Researcher: The target is the bacterial protein YyaQ, with the sequence: MNVAANKIGLPSGDEINIVNLKAKPEEIGSLRRIKGIYSAYHMDKEHWISVHLGEIEEALLWELVDESFYLTVKK

The starting antibody Fv, numbered sequentially along each chain, is: VH: EVKLEESGGGLVQPGGSMKLSCVASRFPLELLTMNWVRQSPEKGLEWVAQIGKKSYNYATHYAESVKGRFTISRDDSKSSVYLQMNNLRAEDTGIYYCTGGGVFNWGQGTLVTVSA VL: DIVMTQAAPSVPVTPGESVSISCRSSKSLLDPFGFNALYWFLQRPGQSPQLLIYRGSLRKSGVPDRFSGSGSGTAFTLRISRVEAEDVGVYYCMQSREFPHTFGAGTKLELK

Predicted starting complex, target first:
């Protein structure tokens, strides 16, 4: 997904690529302190984060993707 | 990109014990699944153990050849992962690598030699 | 355990040639989400392994685009176009579909 950066609370109007991932509510605060992880765009901010694909460490991206799949199928 | 540095290898007699350490820098270790992988001329590359991050309740997994003898642990406050190795055998000889983000990043390795 | 087989122990190559390295698994590596749990590594002489390809075909950031992975299920190929001298080393495949994770025996790329 390609969105303007200011739509996820960044100080720029530049277009960025994001993915929305499910995360445990108790971890979202800590995750959002990491460069590349922001408040969810168009998703429930209590259970979702937006991840900036251009900023995020590649290894971390795939850790978060796997966890999001785990949380989504756990239902 | 996370930087991983292993230490603690050396020469040990069969039946002995050794503890390896892996220190992470440039990225928070607490966000990553971590492994130990070893390499020897006889067996090539062999996955040894994995420890998950907090969201996986720090779940551990071991290769059958090391179960009951090796223990993987982590201390996220020290950005460190450990491998406690007990009752060492000659077949445990090899270079031990710490890996982070699954197998995305590898340290330089530390040599373990088990010899009489 | 899933057995990973790299049938060729070595492949001689002239710089500038293209080469393919094969890896087969004893069981499908396709997961429920449509990804192949397969990795390719290069270990250059005197160095630790480095990841080239993950999930069967995704190139790790910083890896030259002359490296590509293909295949699915039980048969996988690493292709190196226009081989360079720095590509010399041993190539390993690995599966993470099941514990224990297992590696192939390696394929050594050698200059003629």
């Amino acid at each position: 997904m390609n969105v303007a950066a200011n739509k996820i609370g960044l100080p720029s109007g530049d277009e960025i690529n994001i993915v929305n991932l499910k995360a445990k509510p108790e971890e979202i605060g800590s995750l959002r302190r990491i460069k590349g992880i922001y408040s969810a765009y168009h998703m429930d901010k209590e259970h979702w984060i937006s991840v900036h694909l251009g900023e995020i460490e590649e290894a971390l991206l795939w850790e978060l993707v796997d966890e999001s799949f785990y949380l989504t199928v756990k239902k | 990109e996370v930087k991983l540095e292993e230490s603690g290898g050396g020469l040990v007699q069969p039946g002995g014990s050794m503890k390896l350490s892996c220190v992470a820098s440039r990225f928070p270790l607490e966000l990553l699944t971590m492994n130990w992988v070893r390499q020897s001329p006889e067996k090539g590359l062999e996955w040894v153990a994995q420890i998950g991050k907090k969201s996986y309740n720090y779940a551990t997994h071991y290769a059958e050849s090391v179960k009951g003898r090796f223990t993987i642990s982590r201390d996220d406050s020290k950005s460190s992962v450990y491998l406690q190795m007990n009752n060492l055998r000659a077949e445990d000889t090899g270079i031990y690598y710490c890996t982070g983000g699954g197998v995305f990043n590898w340290g330089q390795g530390t040599l373990v030699t088990v010899s009489a | 355990d899933i057995v990973m087989t790299q049938a060729a122990p070595s492949v001689p190559v002239t710089p500038g040639e293209s080469v393919s390295i094969s890896c087969r698994s004893s069981k499908s590596l396709l997961d429920p989400f449509g990804f192949n749990a397969l990795y390719w590594f290069l270990q250059r002489p005197g160095q630790s392994p480095q990841l080239l390809i993950y999930r069967g075909s995704l190139r790790k950031s910083g890896v030259p685009d002359r490296f590509s992975g293909s295949g699915s299920g039980t048969a996988f190929t690493l292709r190196i176009s226009r081989v360079e001298a720095e590509d010399v080393g041993v190539y390993y495949c690995m599966q993470s579909r099941e514990f224990p994770h297992t590696f192939g025996a390696g394929t050594k790329l050698e200059l003629k």

Modeller: All structures and binding effects discussed here are computed predictions, not measurements.

Researcher: Does light F33L + light Y54E leave affinity intact?

Modeller: No, predicted affinity drops, so the starting design remains the incumbent. Light Phe33 rests against target Phe69 and Val73, while light Tyr54, in the framework, packs against and hydrogen-bonds to target Glu58 and Trp62. The variant cannot be placed reliably, but losing two rings and putting a negative charge near target Glu58 are plausible costs.

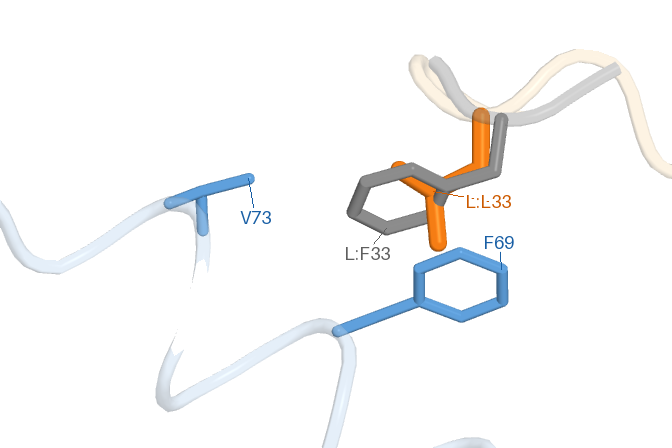
Light F33L, overlaid on the earlier design's pose, with the old side chain gray, the new one orange, and target Phe69 and Val73 blue. Throughout, dashed lines are the polar contacts of just the one model drawn; a bond that most other predictions lack is treated as absent in the text.

Researcher: Would heavy F27N + heavy S55E compromise the hold on the target?

Modeller: Yes, the predicted hold weakens. Heavy Phe27 in CDR-H1 lies against target Glu57 and Leu60, and heavy Ser55 in CDR-H2 hydrogen-bonds to target Lys24 and Glu67. The new pose is uncertain. Asparagine may sacrifice packing, or glutamate may repel target Glu67.

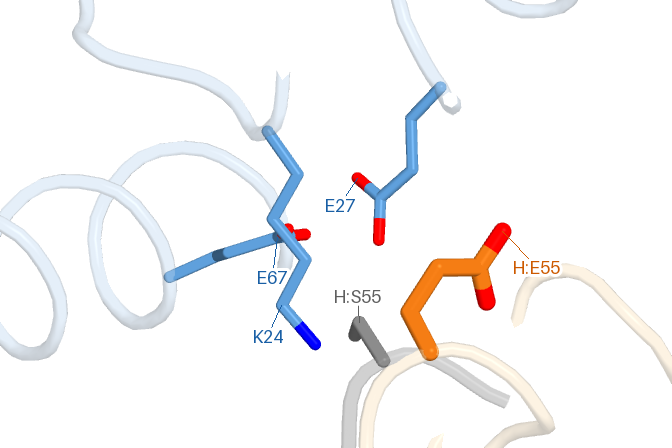
Heavy S55E with target Lys24, Glu27 and Glu67.

Researcher: Should I expect heavy Y56F + light K60R to boost binding?

Modeller: No, expect little change, and the incumbent stays. In CDR-H2, heavy Phe56 packs against target Glu67, which the tyrosine only grazes. In CDR-L2, light residue 60 merely brushes target Glu58 as either lysine or arginine.

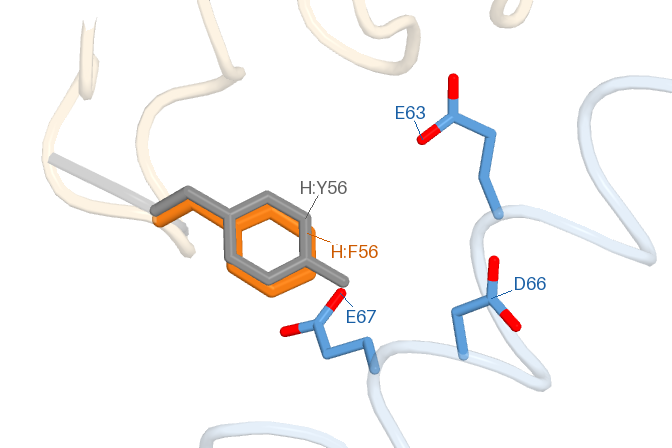
Heavy Y56F with target Glu63, Asp66 and Glu67.

Researcher: Does heavy L31F preserve affinity?

Modeller: Predicted affinity actually increases, making this variant the incumbent. Heavy Leu31 in CDR-H1 contacts target Ile34 and Leu60. Phenylalanine keeps both and also reaches target Ser30 and Leu31, so the ring probably covers this largely hydrophobic patch more fully. Heavy Lys53 also gains a hydrogen bond to the backbone of target Glu63.

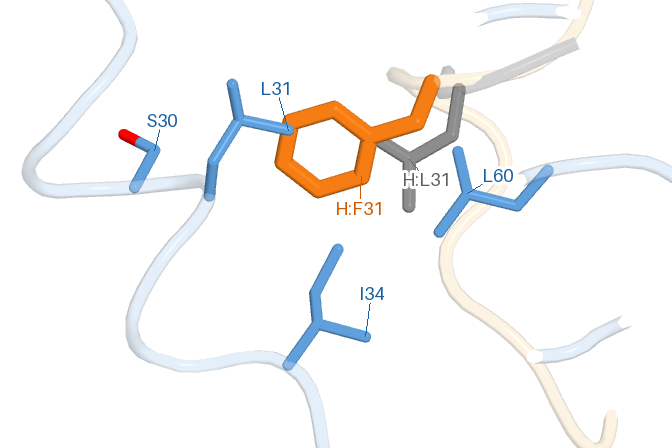
Heavy L31F with target Ser30, Leu31, Ile34 and Leu60.

Researcher: Would light S61K loosen the hold?

Modeller: Unlikely; the modelled hold tightens, and the substitution is kept. This CDR-L2 position makes a backbone hydrogen bond to target Glu58 with either side chain. Lysine's positive charge may suit the acidic surroundings, although no salt bridge appears. Elsewhere, heavy Gly102 gains a backbone hydrogen bond to target Glu63, while heavy Glu30 comes near the like-charged target Glu27.

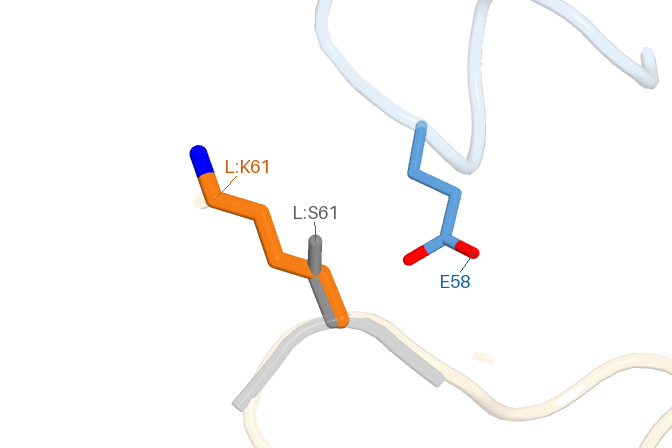
Light S61K with target Glu58.

Researcher: Should I expect a boost from heavy F31L + heavy Y56F?

Modeller: No, expect a decline. Back as leucine, heavy residue 31 loses target Ser30 and Leu31, and heavy Lys53 loses its hydrogen bond to the target backbone. Heavy residue 56 meets target Glu67 with either ring. That points toward the reversion, though this pair does not isolate it.

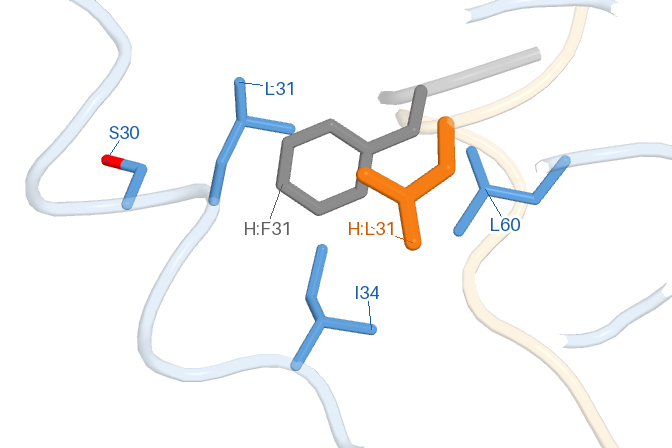
Heavy F31L with target Ser30, Leu31, Ile34 and Leu60.

Researcher: Is affinity intact after heavy F31T + light R55N?

Modeller: No, predicted affinity falls sharply. Light Arg55 in CDR-L2 lies against target Trp62 and forms a salt bridge with target Asp66. Asparagine lacks its charge and reach, and threonine offers much less hydrophobic surface than heavy Phe31. No dependable pose emerges, so damage at both sites is only an inference.

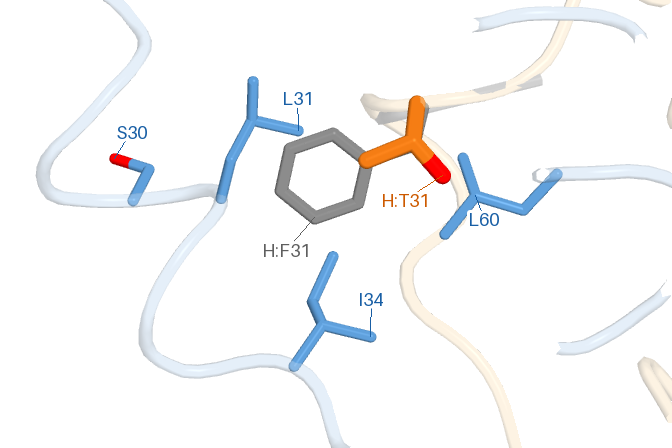
Heavy F31T with target Ser30, Leu31, Ile34 and Leu60.

Researcher: Would heavy F31L + light F33M compromise the hold?

Modeller: Unlikely; the predicted hold is about the same, and the incumbent stays. Heavy Leu31 again gives up target Ser30 and Leu31, while light Met33 in CDR-L1 keeps target Phe69 but loses Val73. The contacts do not explain why the reversion is tolerated here.

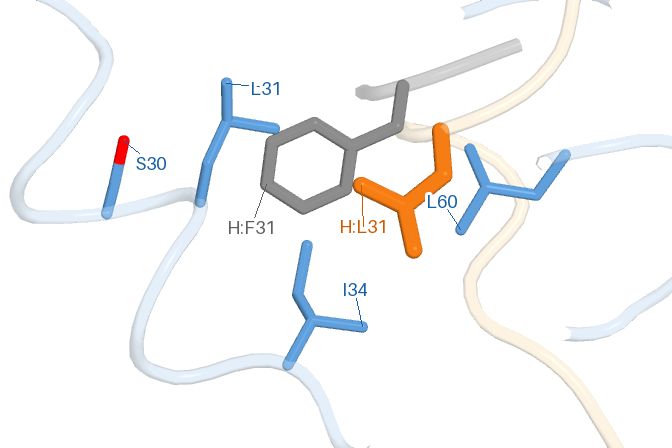
Heavy F31L beside target Ser30, Leu31, Ile34 and Leu60.

Researcher: Should I expect light Y54H + light K60R to strengthen binding?

Modeller: Yes, a boost is predicted, and both substitutions join the incumbent. Light His54 still packs against target Trp62, but lacks tyrosine's hydrogen bonds and its contact with target Glu58. Light Arg60, like the lysine, only skims that glutamate. Heavy Phe104 in CDR-H3 picks up packing against target Trp62, so the fit around that ring may improve. Neither substitution can take the credit alone.

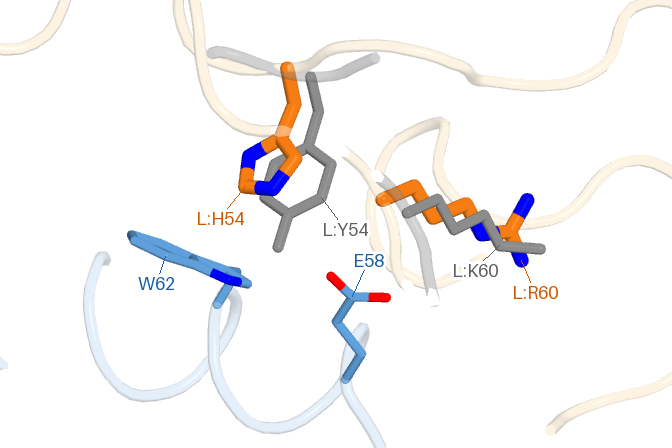
Light Y54H + light K60R with target Glu58 and Trp62.

Researcher: Does heavy S55V + light F33L leave affinity intact?

Modeller: Yes, computed affinity is about level, so the incumbent stands. Heavy Val55 trades serine's hydrogen bonds for packing against target Lys24, Glu67 and Tyr70. Light Leu33 loses target Val73 but keeps Phe69, which light Pro32 now also contacts. The gains and losses may cancel.

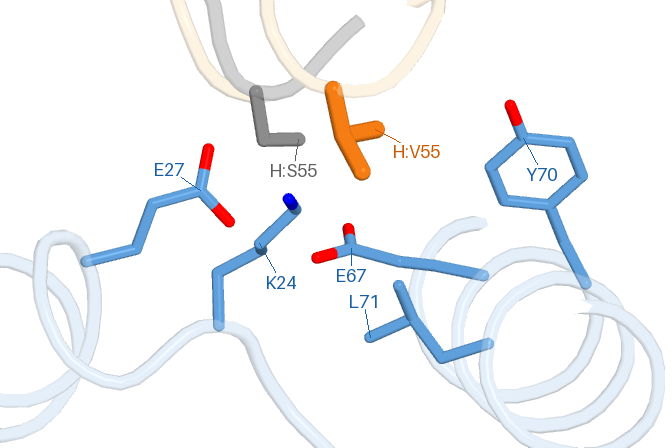
Heavy S55V with target Lys24, Glu27, Glu67, Tyr70 and Leu71.

Researcher: Would heavy F27K weaken the hold?

Modeller: Unlikely; the modelled hold stays much the same, and the substitution is not kept. Lysine makes no lasting contact, whereas heavy Phe27 lies against target Glu57 and Leu60. Heavy Phe31 also loses target Leu60, while heavy Leu32 gains target Glu63. The ring at heavy position 27 therefore seems dispensable.

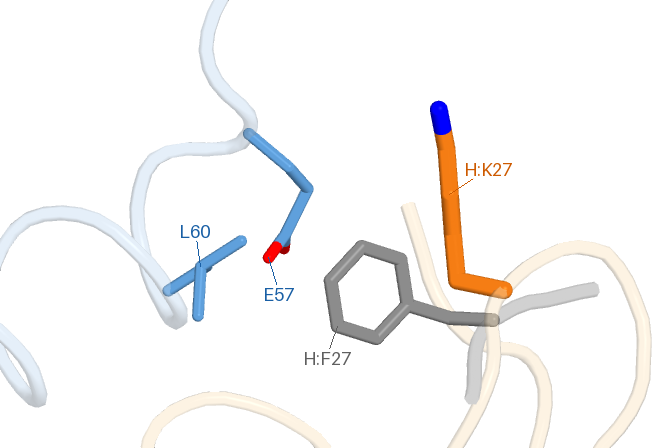
Heavy F27K with target Glu57 and Leu60.

Researcher: Should I expect heavy G102A to boost binding?

Modeller: No, expect a steep decline. Alanine keeps this CDR-H3 position's backbone hydrogen bond to target Glu63 and adds packing against target Trp62 and Glu63, so lost contacts are not the explanation. The methyl group may crowd the target helix, or the loop may need a backbone shape that favors glycine.

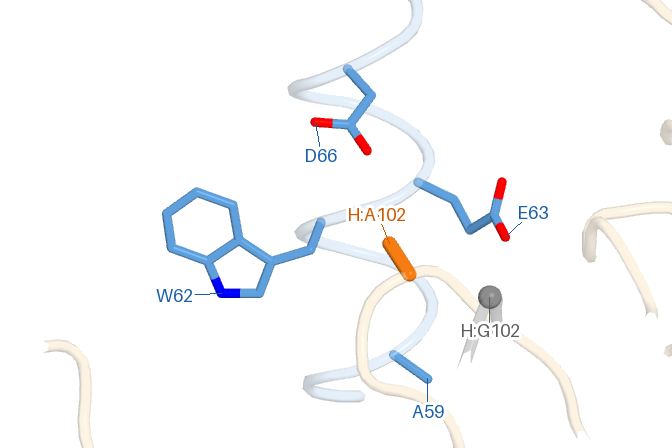
Heavy G102A with target Ala59, Trp62, Glu63 and Asp66.

Researcher: Does light R60Q preserve affinity?

Modeller: No, predicted affinity drops. Both side chains only graze target Glu58, so direct contacts do not account for it. Longer-range attraction to the acidic surface could, which would also fit lysine and arginine both being acceptable here.

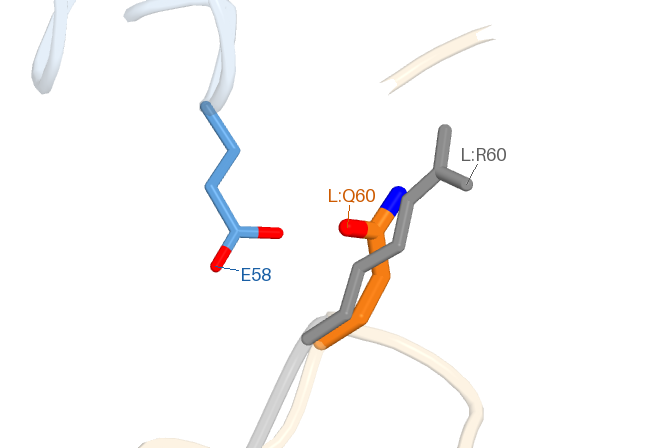
Light R60Q with target Glu58.

Researcher: Would heavy Y56S + heavy G101Y compromise the hold?

Modeller: Yes, the predicted hold is far weaker. Heavy Ser56 loses tyrosine's packing against target Glu67. In CDR-H3, heavy Gly101 scarcely meets target Ala59 and Glu63, whereas tyrosine presses against target Trp62 and Glu63 and hydrogen-bonds to Asp66. Several contacts shift elsewhere, suggesting that the bulky ring reseats the binder, but the two substitutions' effects cannot be separated.

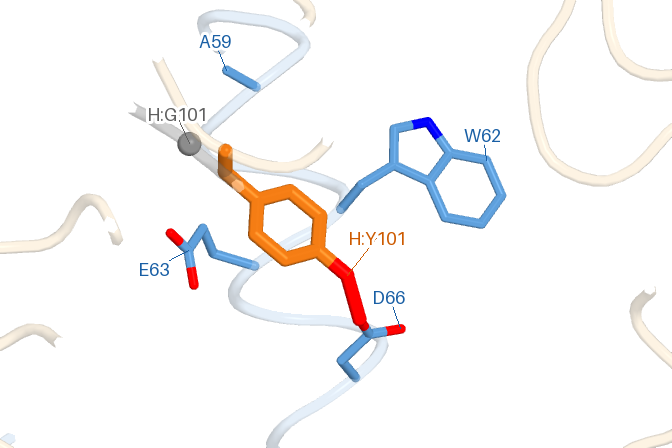
Heavy G101Y with target Ala59, Trp62, Glu63 and Asp66.

Researcher: Should I expect a boost from light L58Y?

Modeller: No, expect essentially no change, so the leucine stays. Either side chain at this CDR-L2 position rests against target Trp62, and the larger ring finds no additional partner.

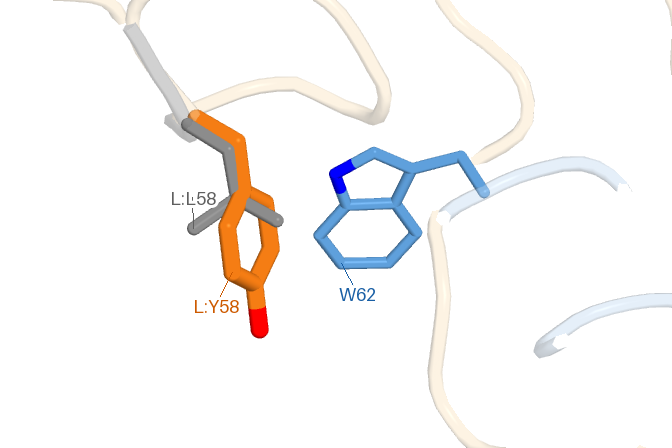
Light L58Y with target Trp62.

Researcher: Does heavy S55M leave affinity intact?

Modeller: No, computed affinity drops. Methionine keeps the backbone hydrogen bond to target Lys24 and packs against target Lys24 and Glu67, but loses serine's hydrogen bond to Glu67 and its contact with target Glu27. Neighboring heavy Tyr56 also loses target Glu67. Since valine is tolerated in a paired variant, length may matter more than the missing hydroxyl.

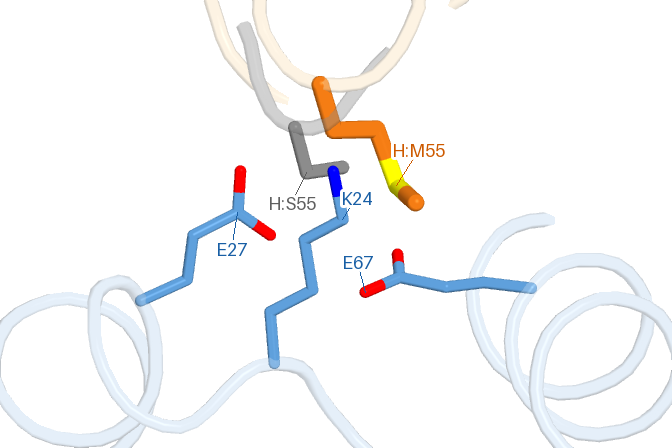
Heavy S55M with target Lys24, Glu27 and Glu67.

Researcher: Which design is best overall?

Modeller: The incumbent carrying heavy L31F + light Y54H + light K60R + light S61K. It is predicted to bind far better than the start, with moderate confidence in the modelled interface. Its sequence is: VH: EVKLEESGGGLVQPGGSMKLSCVASRFPLEFLTMNWVRQSPEKGLEWVAQIGKKSYNYATHYAESVKGRFTISRDDSKSSVYLQMNNLRAEDTGIYYCTGGGVFNWGQGTLVTVSA VL: DIVMTQAAPSVPVTPGESVSISCRSSKSLLDPFGFNALYWFLQRPGQSPQLLIHRGSLRRKGVPDRFSGSGSGTAFTLRISRVEAEDVGVYYCMQSREFPHTFGAGTKLELK

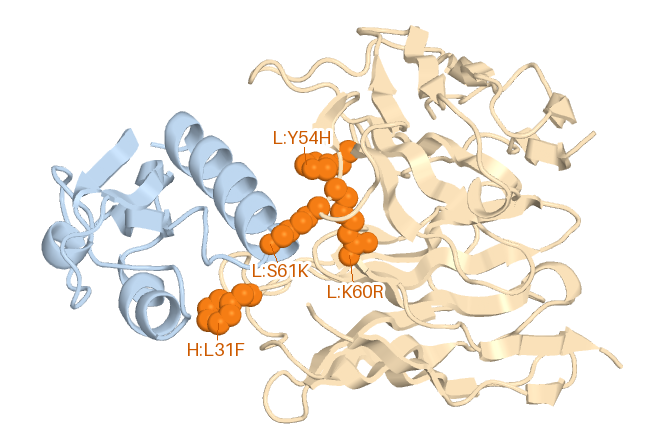
The whole final complex, with the target pale blue, the binder pale orange and side chains that differ from the start as orange spheres.

Researcher: What does this target want from a binder?

Modeller: The predictions favor hydrophobic packing and positive charge along an acidic target helix. Target Trp62 is surrounded by heavy Phe104 and light Phe35, His54, Arg55 and Leu58. Phenylalanine is favored at heavy position 31, against target Leu31, Ile34 and Leu60, although leucine keeps pace in one pairing. Heavy Lys53 forms salt bridges with target Glu63 and Glu67, light Arg55 does so with target Asp66, and heavy Thr33 hydrogen-bonds to target Glu63. Basic side chains are also favored at light positions 60 and 61, even without salt bridges.

The predictions further favor glycine at heavy position 102, probably also at 101, and a compact residue at heavy position 55. Heavy position 27 and light position 58 are more forgiving, and light position 33 accepts other hydrophobic residues in some pairings. The changes to avoid are adding bulk at the CDR-H3 glycines, removing positive charge from CDR-L2 and, on the evidence of paired substitutions only, placing acidic side chains beside target Glu58 or Glu67.